User: A phenylalanine, the second of two in a row along one strand, marks a site on acetolactate synthase from Rhodobacterales. How do edits to a nanobody change its fit against this target?

The target, possibly a single domain: MVPVPSGQHVELTEVLLDDTPGETWARFRFVAPQIARDGGDISYETAIADMDALCRGLILPYLEEYDLDPRRIVISLSDRDVPFGAADPDATQFFEAYRPNAADCIWEEF

The starting nanobody: QVQLQESGGGLVQAGGSLRLSCAASGHTSSIFVMGWFRQAPGKEREFVGAIWWSAAETSYADSVKDRFTISRDNAKNTVYLEMNNLKPEDTAVYYCAASKSPYNISDRPKDYDYWGQGTQVTVSS

Predicted complex (target, then binder):
Amino acid sequence: MVPVPSGQHVELTEVLLDDTPGETWARFRFVAPQIARDGGDISYETAIADMDALCRGLILPYLEEYDLDPRRIVISLSDRDVPFGAADPDATQFFEAYRPNAADCIWEEF
Amino acid sequence: QVQLQESGGGLVQAGGSLRLSCAASGHTSSIFVMGWFRQAPGKEREFVGAIWWSAAETSYADSVKDRFTISRDNAKNTVYLEMNNLKPEDTAVYYCAASKSPYNISDRPKDYDYWGQGTQVTVSS
């Protein structure tokens, strides 16, 4: 388990290589129960710092270890296990996308 | 305030294809999700699919899965609905919608804050 700035519990549940966009995106999916809108205490703004830390501290080393070179990294946090591609109006999910750059994760502004 | 403008609707034969576009303008930095809904005469507005704008994660209604694809062009603040293998049952007014909610992709119309005017798709047998 990689430490995150908020101290919340996060567990990596799935890593997907997704070529659907026409280039390879690496999707790292986590469960983080404390982001739940009901009963949780981690806001989206707080979770941004956690996702940045996961990208640098867990994901970049993972990509190097497995010799993966995606064009984008996508992090998802969900308060419960939501299958990739499902719509769940009761779940809380936060997403961020990054471009990997050697030792850093560059946030992608839309 | 965000404005949504659909285009690309029309008449198409069964088995054909059509591409809808939805251009967003205004304060678009507040948008997290873009979705497509449709409404046939006498029916309630139903979910077609949606995309989390920054992550390009998509979800689809079972009735259109494998036939419809949602994609985005963030440089133009535009989402697309590619519709393939169209059936007469797909005939409807198609609406683009956007949500300011950072929390999830939803299949419920009430969770979307902005709506376009709709574009008619008619699939003839």
């Amino acid at each position: 388990m990689v430490p995150v700035p908020s101290g919340q519990h996060v567990e990596l549940t799935e890593v997907l290589l997704d070529d659907t966009p026409g280039e390879t995106w690496a999707r790292f999916r986590f469960v983080a129960p404390q982001i739940a809108r009901d009963g949780g205490d981690i806001s989206y703004e707080t979770a941004i710092a956690d996702m940045d830390a996961l990208c640098r501290g867990l994901i970049l080393p993972y990509l190097e270890e497995y010799d993966l070179d995606p064009r984008r990294i996508v992090i998802s946090l969900s308060d419960r296990d939501v299958p990739f591609g499902a719509a769940d109006p009761d779940a809380t999910q936060f997403f961020e996308a990054y471009r990997p750059n050697a030792a850093d994760c560059i946030w992608e502004e839309f | 305030q965000v404005q949504l403008q659909e285009s690309g609707g029309g008449l198409v034969q069964a088995g054909g294809s059509l591409r809808l576009s939805c251009a967003a303008s205004g304060h678009t930095s507040s948008i997290f999700v873009m979705g497509w809904f449709r409404q046939a005469p006498g029916k309630e507005r139903e979910f077609v699919g949606a995309i989390w704008w920054s992550a390009a994660e998509t979800s689809y209604a079972d009735s259109v899965k494998d036939r419809f694809t949602i994609s985005r062009d963030n440089a133009k603040n535009t989402v697309y609905l590619e519709m393939n293998n169209l059936k007469p049952e797909d005939t409807a007014v198609y609406y683009c919608a956007a949500s300011k909610s950072p929390y999830n992709i939803s299949d419920r119309p009430k969770d979307y804050d902005y709506w376009g005017q709709g574009t008619q798709v008619t699939v003839s047998s």

Advisor: Every shift in binding, like every structure here, comes from computation and not from experiment. Numbering is sequential along each chain, with no antibody scheme. Each trial is compared with the parent sequence, the best design so far.

User: The starting nanobody has no reliable pose, so its contacts are unknown. What do S54R and E57D in CDR2 do together with R108S in CDR3?

Advisor: The result is expected to be a weaker binder. It also lacks a reliable pose, so no contact explains the decline.

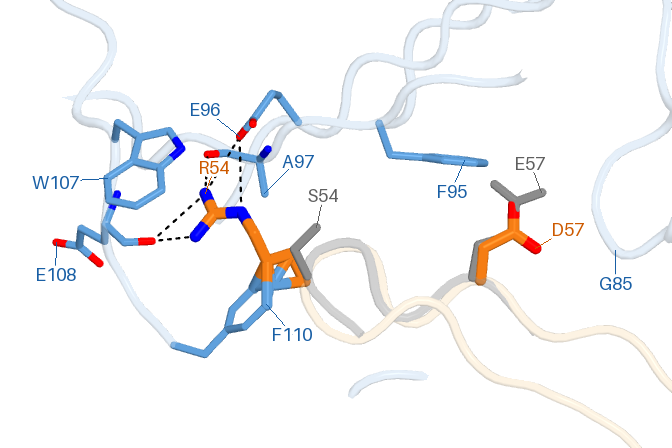
S54R and E57D near target F95, E96 and W107, with old side chains gray, new ones orange and target residues blue. Each close-up shows one of several predicted models, with close polar atoms joined by dashes; the text goes by what most predictions agree on, which may be fewer bonds.

User: What about P102L, Y103G and S106P, all in CDR3?

Advisor: A weaker binder is expected again. Moving a proline and adding a glycine may reshape the loop, but the placement remains uncertain.

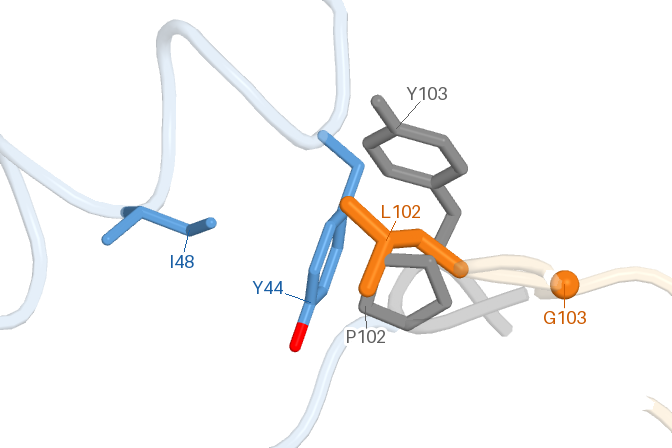
Y103G and P102L near target Y44 and I48, with the old binder overlaid on the new pose.

User: And S59F alone, in CDR2?

Advisor: Predicted binding is about the same, so serine stays. The ring does settle against target G85, A86, A87 and F95, but those contacts bring no clear advantage.

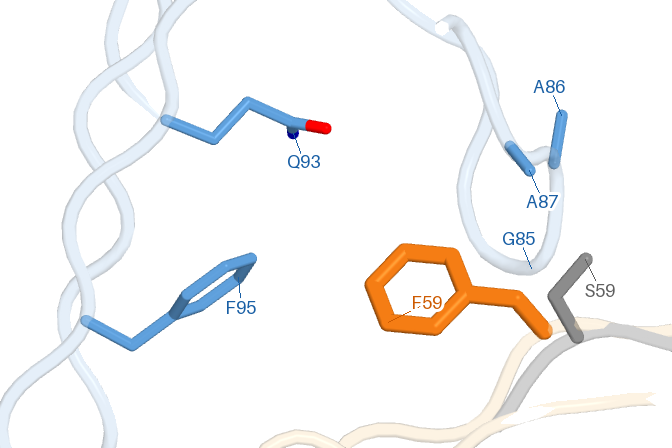
S59F beside target G85, A86, A87 and F95.

User: How does W53S in CDR2 fare with Y103F and D107W in CDR3?

Advisor: This combination is expected to be a weaker binder. No dependable pose emerges, and the blame cannot be assigned to any one edit.

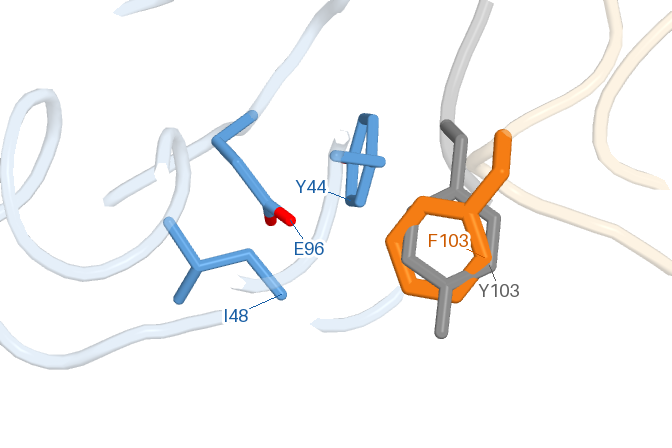
Y103F near target Y44, I48 and E96, with the old binder overlaid on the new pose.

User: What if A56W puts a large ring into CDR2?

Advisor: That is expected to be a stronger binder, and it becomes the parent sequence. The tryptophan rests on target P21 and W25, while its backbone hydrogen-bonds to target R27. Its broad face probably anchors the loop on a nonpolar patch that alanine cannot cover.

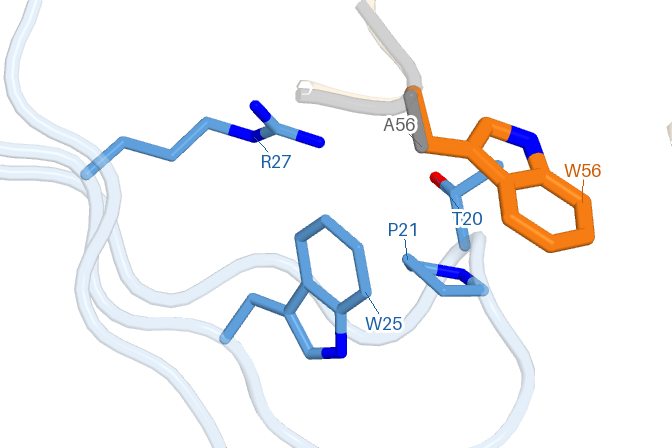
A56W with target P21, W25 and R27.

User: Binder W52 now touches target F95, binder S54 meets target F110, and binder D107 grazes target A87 and P89. What follows from W52E, S54T and D107N?

Advisor: Together they are expected to make a stronger binder, and all three carry forward. E52 still lies against target F95, T54 contacts target E96 and A97, and N107 sits on target A87. Removing a negative charge near the target's acidic D88 and D90 may help, though no edit is tested alone.

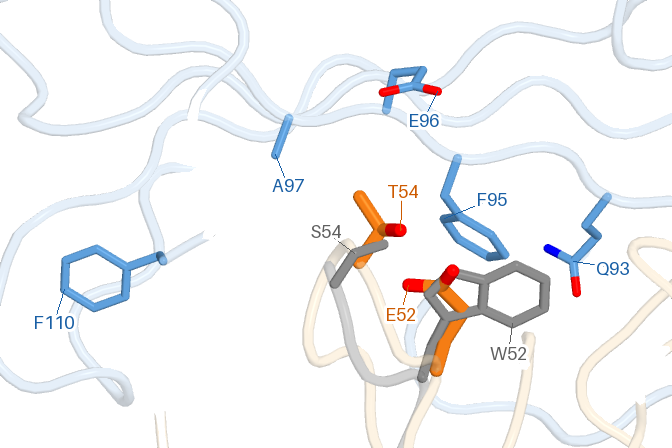
S54T and W52E near target F95, E96, A97 and F110.

User: Binder E57 forms a salt bridge with target R29, lies against target F84 and F95, and hydrogen-bonds to the backbone of target G85. What does E57L do?

Advisor: A far weaker binder is expected, and the pose becomes unreliable. Leucine could offer the rings a nonpolar surface, but it makes neither polar interaction, which suggests that the carboxylate holds CDR2 in place.

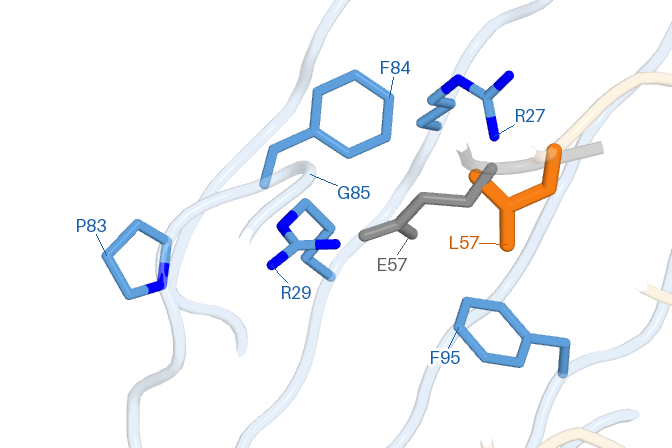
E57L among target R29, F84, G85 and F95.

User: Binder K100, in CDR3, has no lasting contact with the target. What comes of K100S?

Advisor: It is expected to be a stronger binder and is kept. Serine makes no steady contact either. Elsewhere, binder F32 and I105 gain contact with target F95, while binder N74 leaves target F110 and binder N104 loses a hydrogen bond to target D88. The benefit is presumably indirect, perhaps through the shape of CDR3.

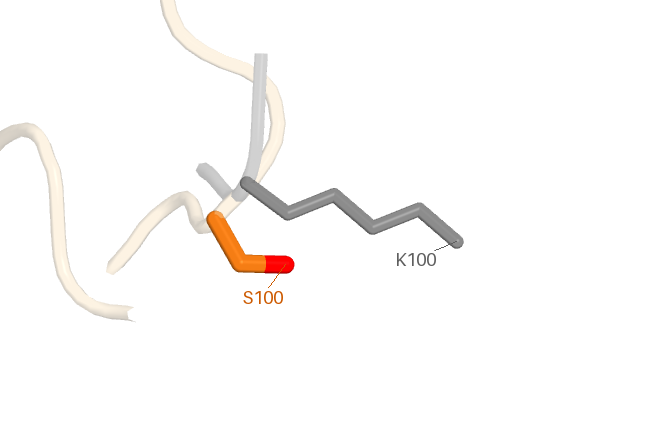
K100S, with no target residue near enough to draw.

User: Binder S106 leans on target P89. How does S106A compare?

Advisor: The alanine version is expected to be a much weaker binder. Position 106 loses its contact, and neighboring I105 loses both its backbone bond to target D88 and its packing against target F95, despite gains elsewhere at target Y44 and A97. The hydroxyl may support this turn of CDR3.

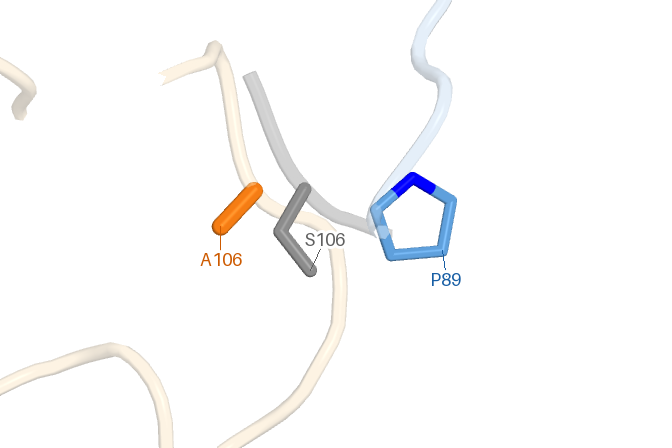
S106A beside target P89.

User: Binder T54 sits against target E96. What happens with T54R?

Advisor: A stronger binder is expected, and the parent sequence takes up the edit. Arginine forms a salt bridge with target E96 and reaches target W107, so both charge and length probably suit this spot. Binder F32 trades target F95 for Y44, which binder P102 also meets, and binder N104 regains its bond to target D88.

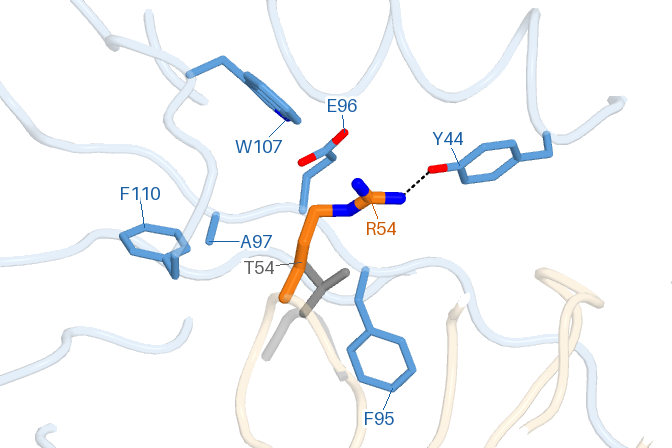
T54R with target Y44, E96 and W107.

User: Binder W56 covers target P21 and W25. What is the effect of W56G?

Advisor: Glycine is expected to give a weaker binder. It only brushes target W25 and R27. As with the original alanine, there seems to be too little side chain to cover the patch.

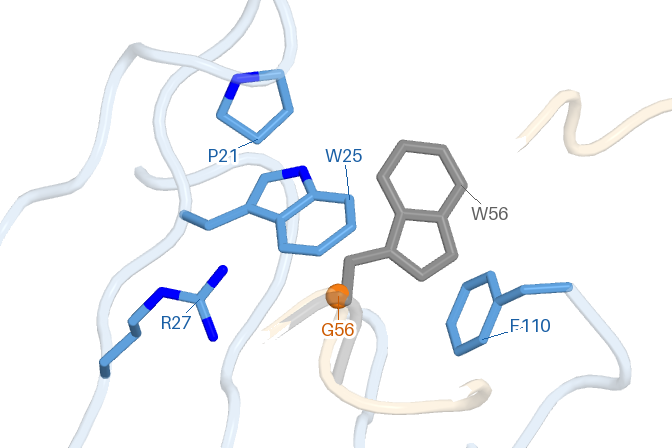
W56G near target P21, W25 and R27.

User: Next door, binder A55 touches target F95, and its backbone hydrogen-bonds to target R27. What about A55L?

Advisor: This one is expected to be a far weaker binder, with no trustworthy pose. The backbone lies close to the target here, probably leaving too little room for leucine.

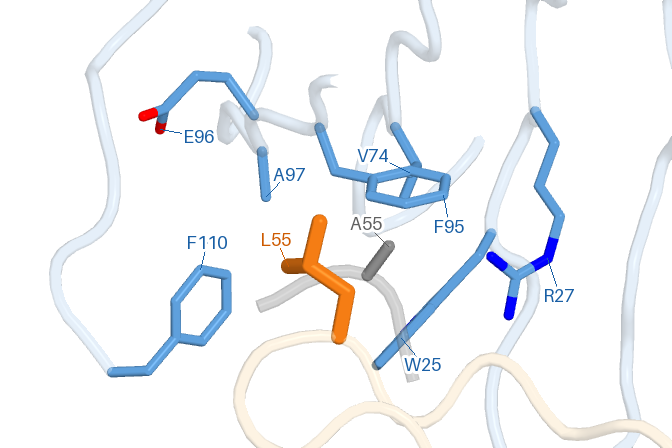
A55L among target W25, R27, V74 and F95.

User: Binder Y112, in CDR3, makes no consistent target contact. Does Y112V matter?

Advisor: Yes, a much weaker binder is expected. Valine makes no steady contact either, yet binder E57 and S59 lose their hydrogen bonds to the target backbone, and binder R108 approaches the like-charged target R37. The tyrosine may brace the nanobody's own loops.

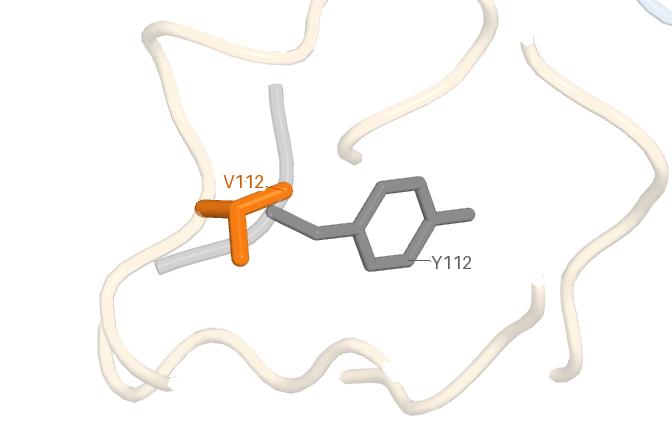
Y112V, with no target residue within drawing range.

User: Binder I105 pairs backbone to backbone with target D88 and presses on target F95. How does I105H fare?

Advisor: It is expected to be a weaker binder. Histidine instead touches and hydrogen-bonds to target R37, while binder E57 and S59 lose their bonds to target G85. The polar ring apparently favors a shifted pose, giving up isoleucine's nonpolar fit.

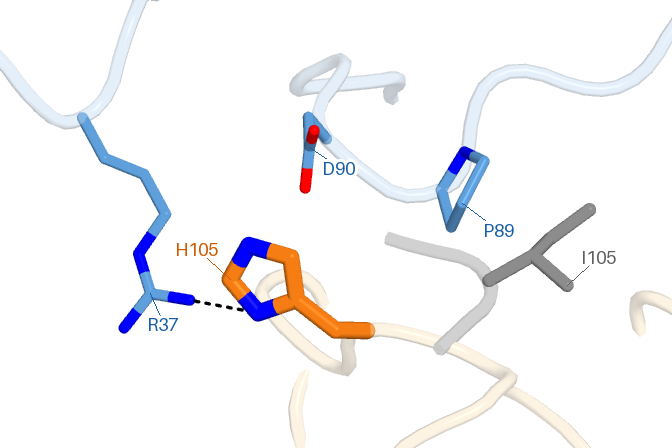
I105H near target R37, P89 and D90, with the old binder overlaid on the new pose.

User: Binder N104 hydrogen-bonds to the backbone of target D88, P89 and A91, and rests against that proline. What does N104L bring?

Advisor: The expectation is a far weaker binder. Leucine keeps the contact with target P89 but cannot make those bonds, and binder S59 loses its own bonds too. The two side chains are similar in size, so the amide is probably what counts.

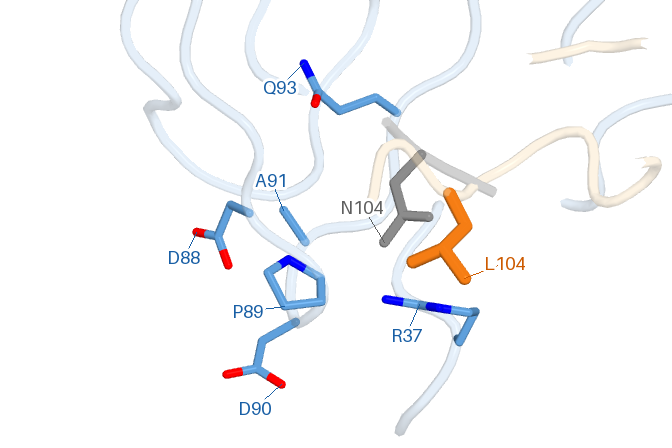
N104L beside target D88, P89 and A91.

User: Binder Y103 lies along target R37 and shares a backbone hydrogen bond with target Q93. What about Y103R?

Advisor: It is expected to be a comparable binder, so tyrosine stays. Arginine keeps both interactions, although it puts a positive charge near target R37. Its long side chain may pack well enough to offset the repulsion.

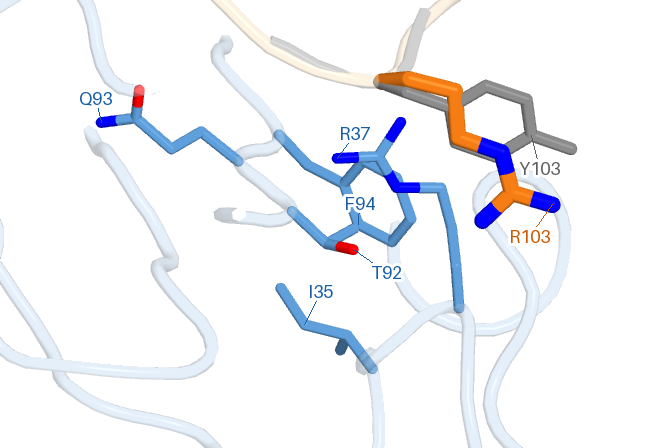
Y103R with target R37 and Q93.

User: Binder D111, in CDR3, only skims target P89. What does reversing its charge with D111R do?

Advisor: That is expected to produce a much weaker binder. The arginine lands near target R37, binder N104 lets go of target P89, and binder I105 loses its backbone bond to target D88. Repulsion may displace the loop, with no packing to compensate as it might at position 103.

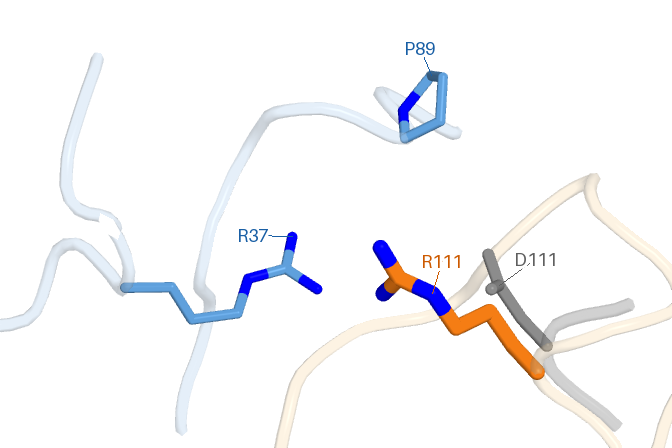
D111R near target R37 and P89.

User: Binder R108 contacts target P89 and forms a salt bridge with target D90. How does R108P turn out?

Advisor: A weaker binder is expected. Proline keeps neither contact, and although binder S106 gains some, binder E57 and S59 lose their bonds to target G85. Both the missing charge and a stiffer backbone could contribute.

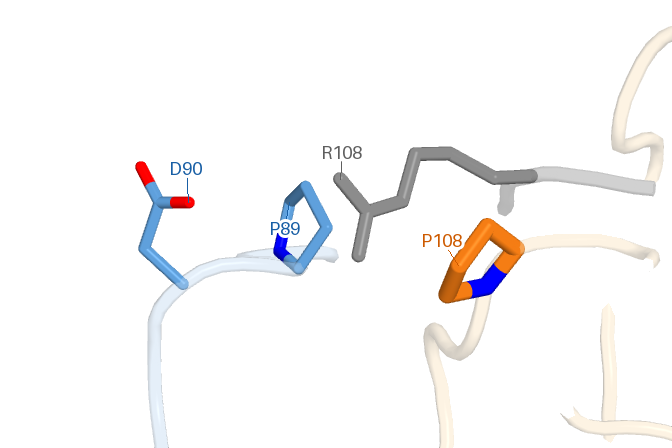
R108P beside target P89 and D90.

User: Back at binder Y103, with its contacts to target R37 and Q93, what does Y103P do?

Advisor: It is expected to be a weaker binder. Proline keeps the backbone bond to target Q93 but meets target F94 in place of R37, and binder F32 and P102 come away from target Y44. Since arginine is tolerated, this position may need a long side chain or a less constrained backbone more than an aromatic ring.

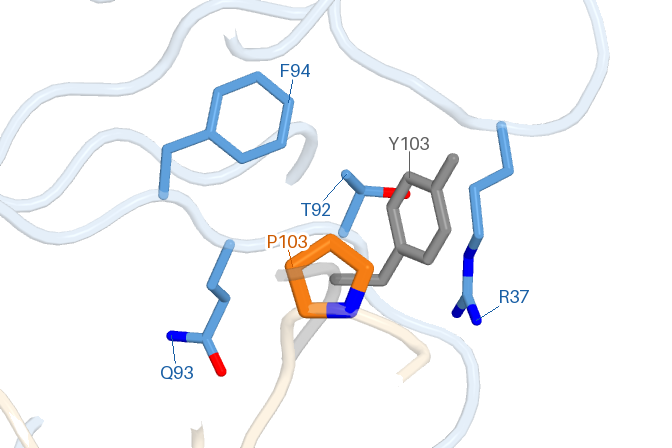
Y103P near target R37, Q93 and F94.

User: Which design comes out best overall?

Advisor: The one carrying W52E, S54R, A56W, K100S and D107N, which is expected to be a far stronger binder than the start and has a confidently modelled interface. S54R also appears in the unsuccessful first trial, a reminder that a group of edits says little about each member.

Its sequence: QVQLQESGGGLVQAGGSLRLSCAASGHTSSIFVMGWFRQAPGKEREFVGAIEWRAWETSYADSVKDRFTISRDNAKNTVYLEMNNLKPEDTAVYYCAASSSPYNISNRPKDYDYWGQGTQVTVSS

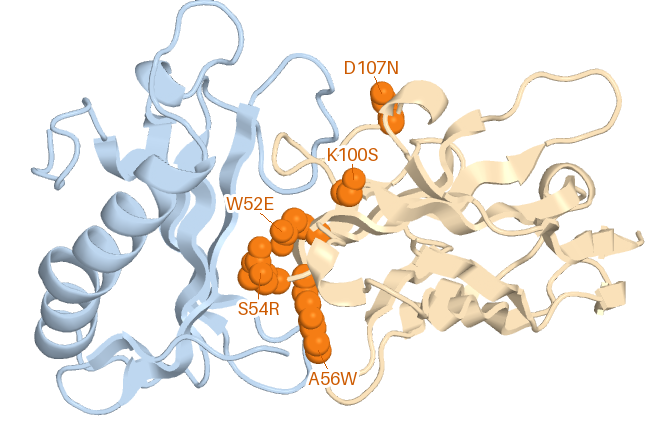
The whole final complex, with the target pale blue, the binder pale orange and side chains that differ from the start as orange spheres.

User: So what does this target want from a binder?

Advisor: The predictions favor CDR2 and CDR3 gathering around target F95 and hydrogen-bonding to the backbone of the target loop from G85 to A91. In the binder's CDR2, that means arginine at 54 for target E96, a small residue at 55, a broad ring at 56 for target P21 and W25, and glutamate at 57 for target R29. In CDR3, they favor a long side chain at 103, asparagine at 104, nonpolar isoleucine at 105, serine at 106, and arginine at 108 for target D90. Serine at 100 and tyrosine at 112 seem to help indirectly.

They disfavor swapping the binder's hydrogen-bonding side chains at 57 and 104 for nonpolar ones, crowding 55, stripping 56, putting proline at 103 or 108, and placing a positive charge at 111, close to target R37.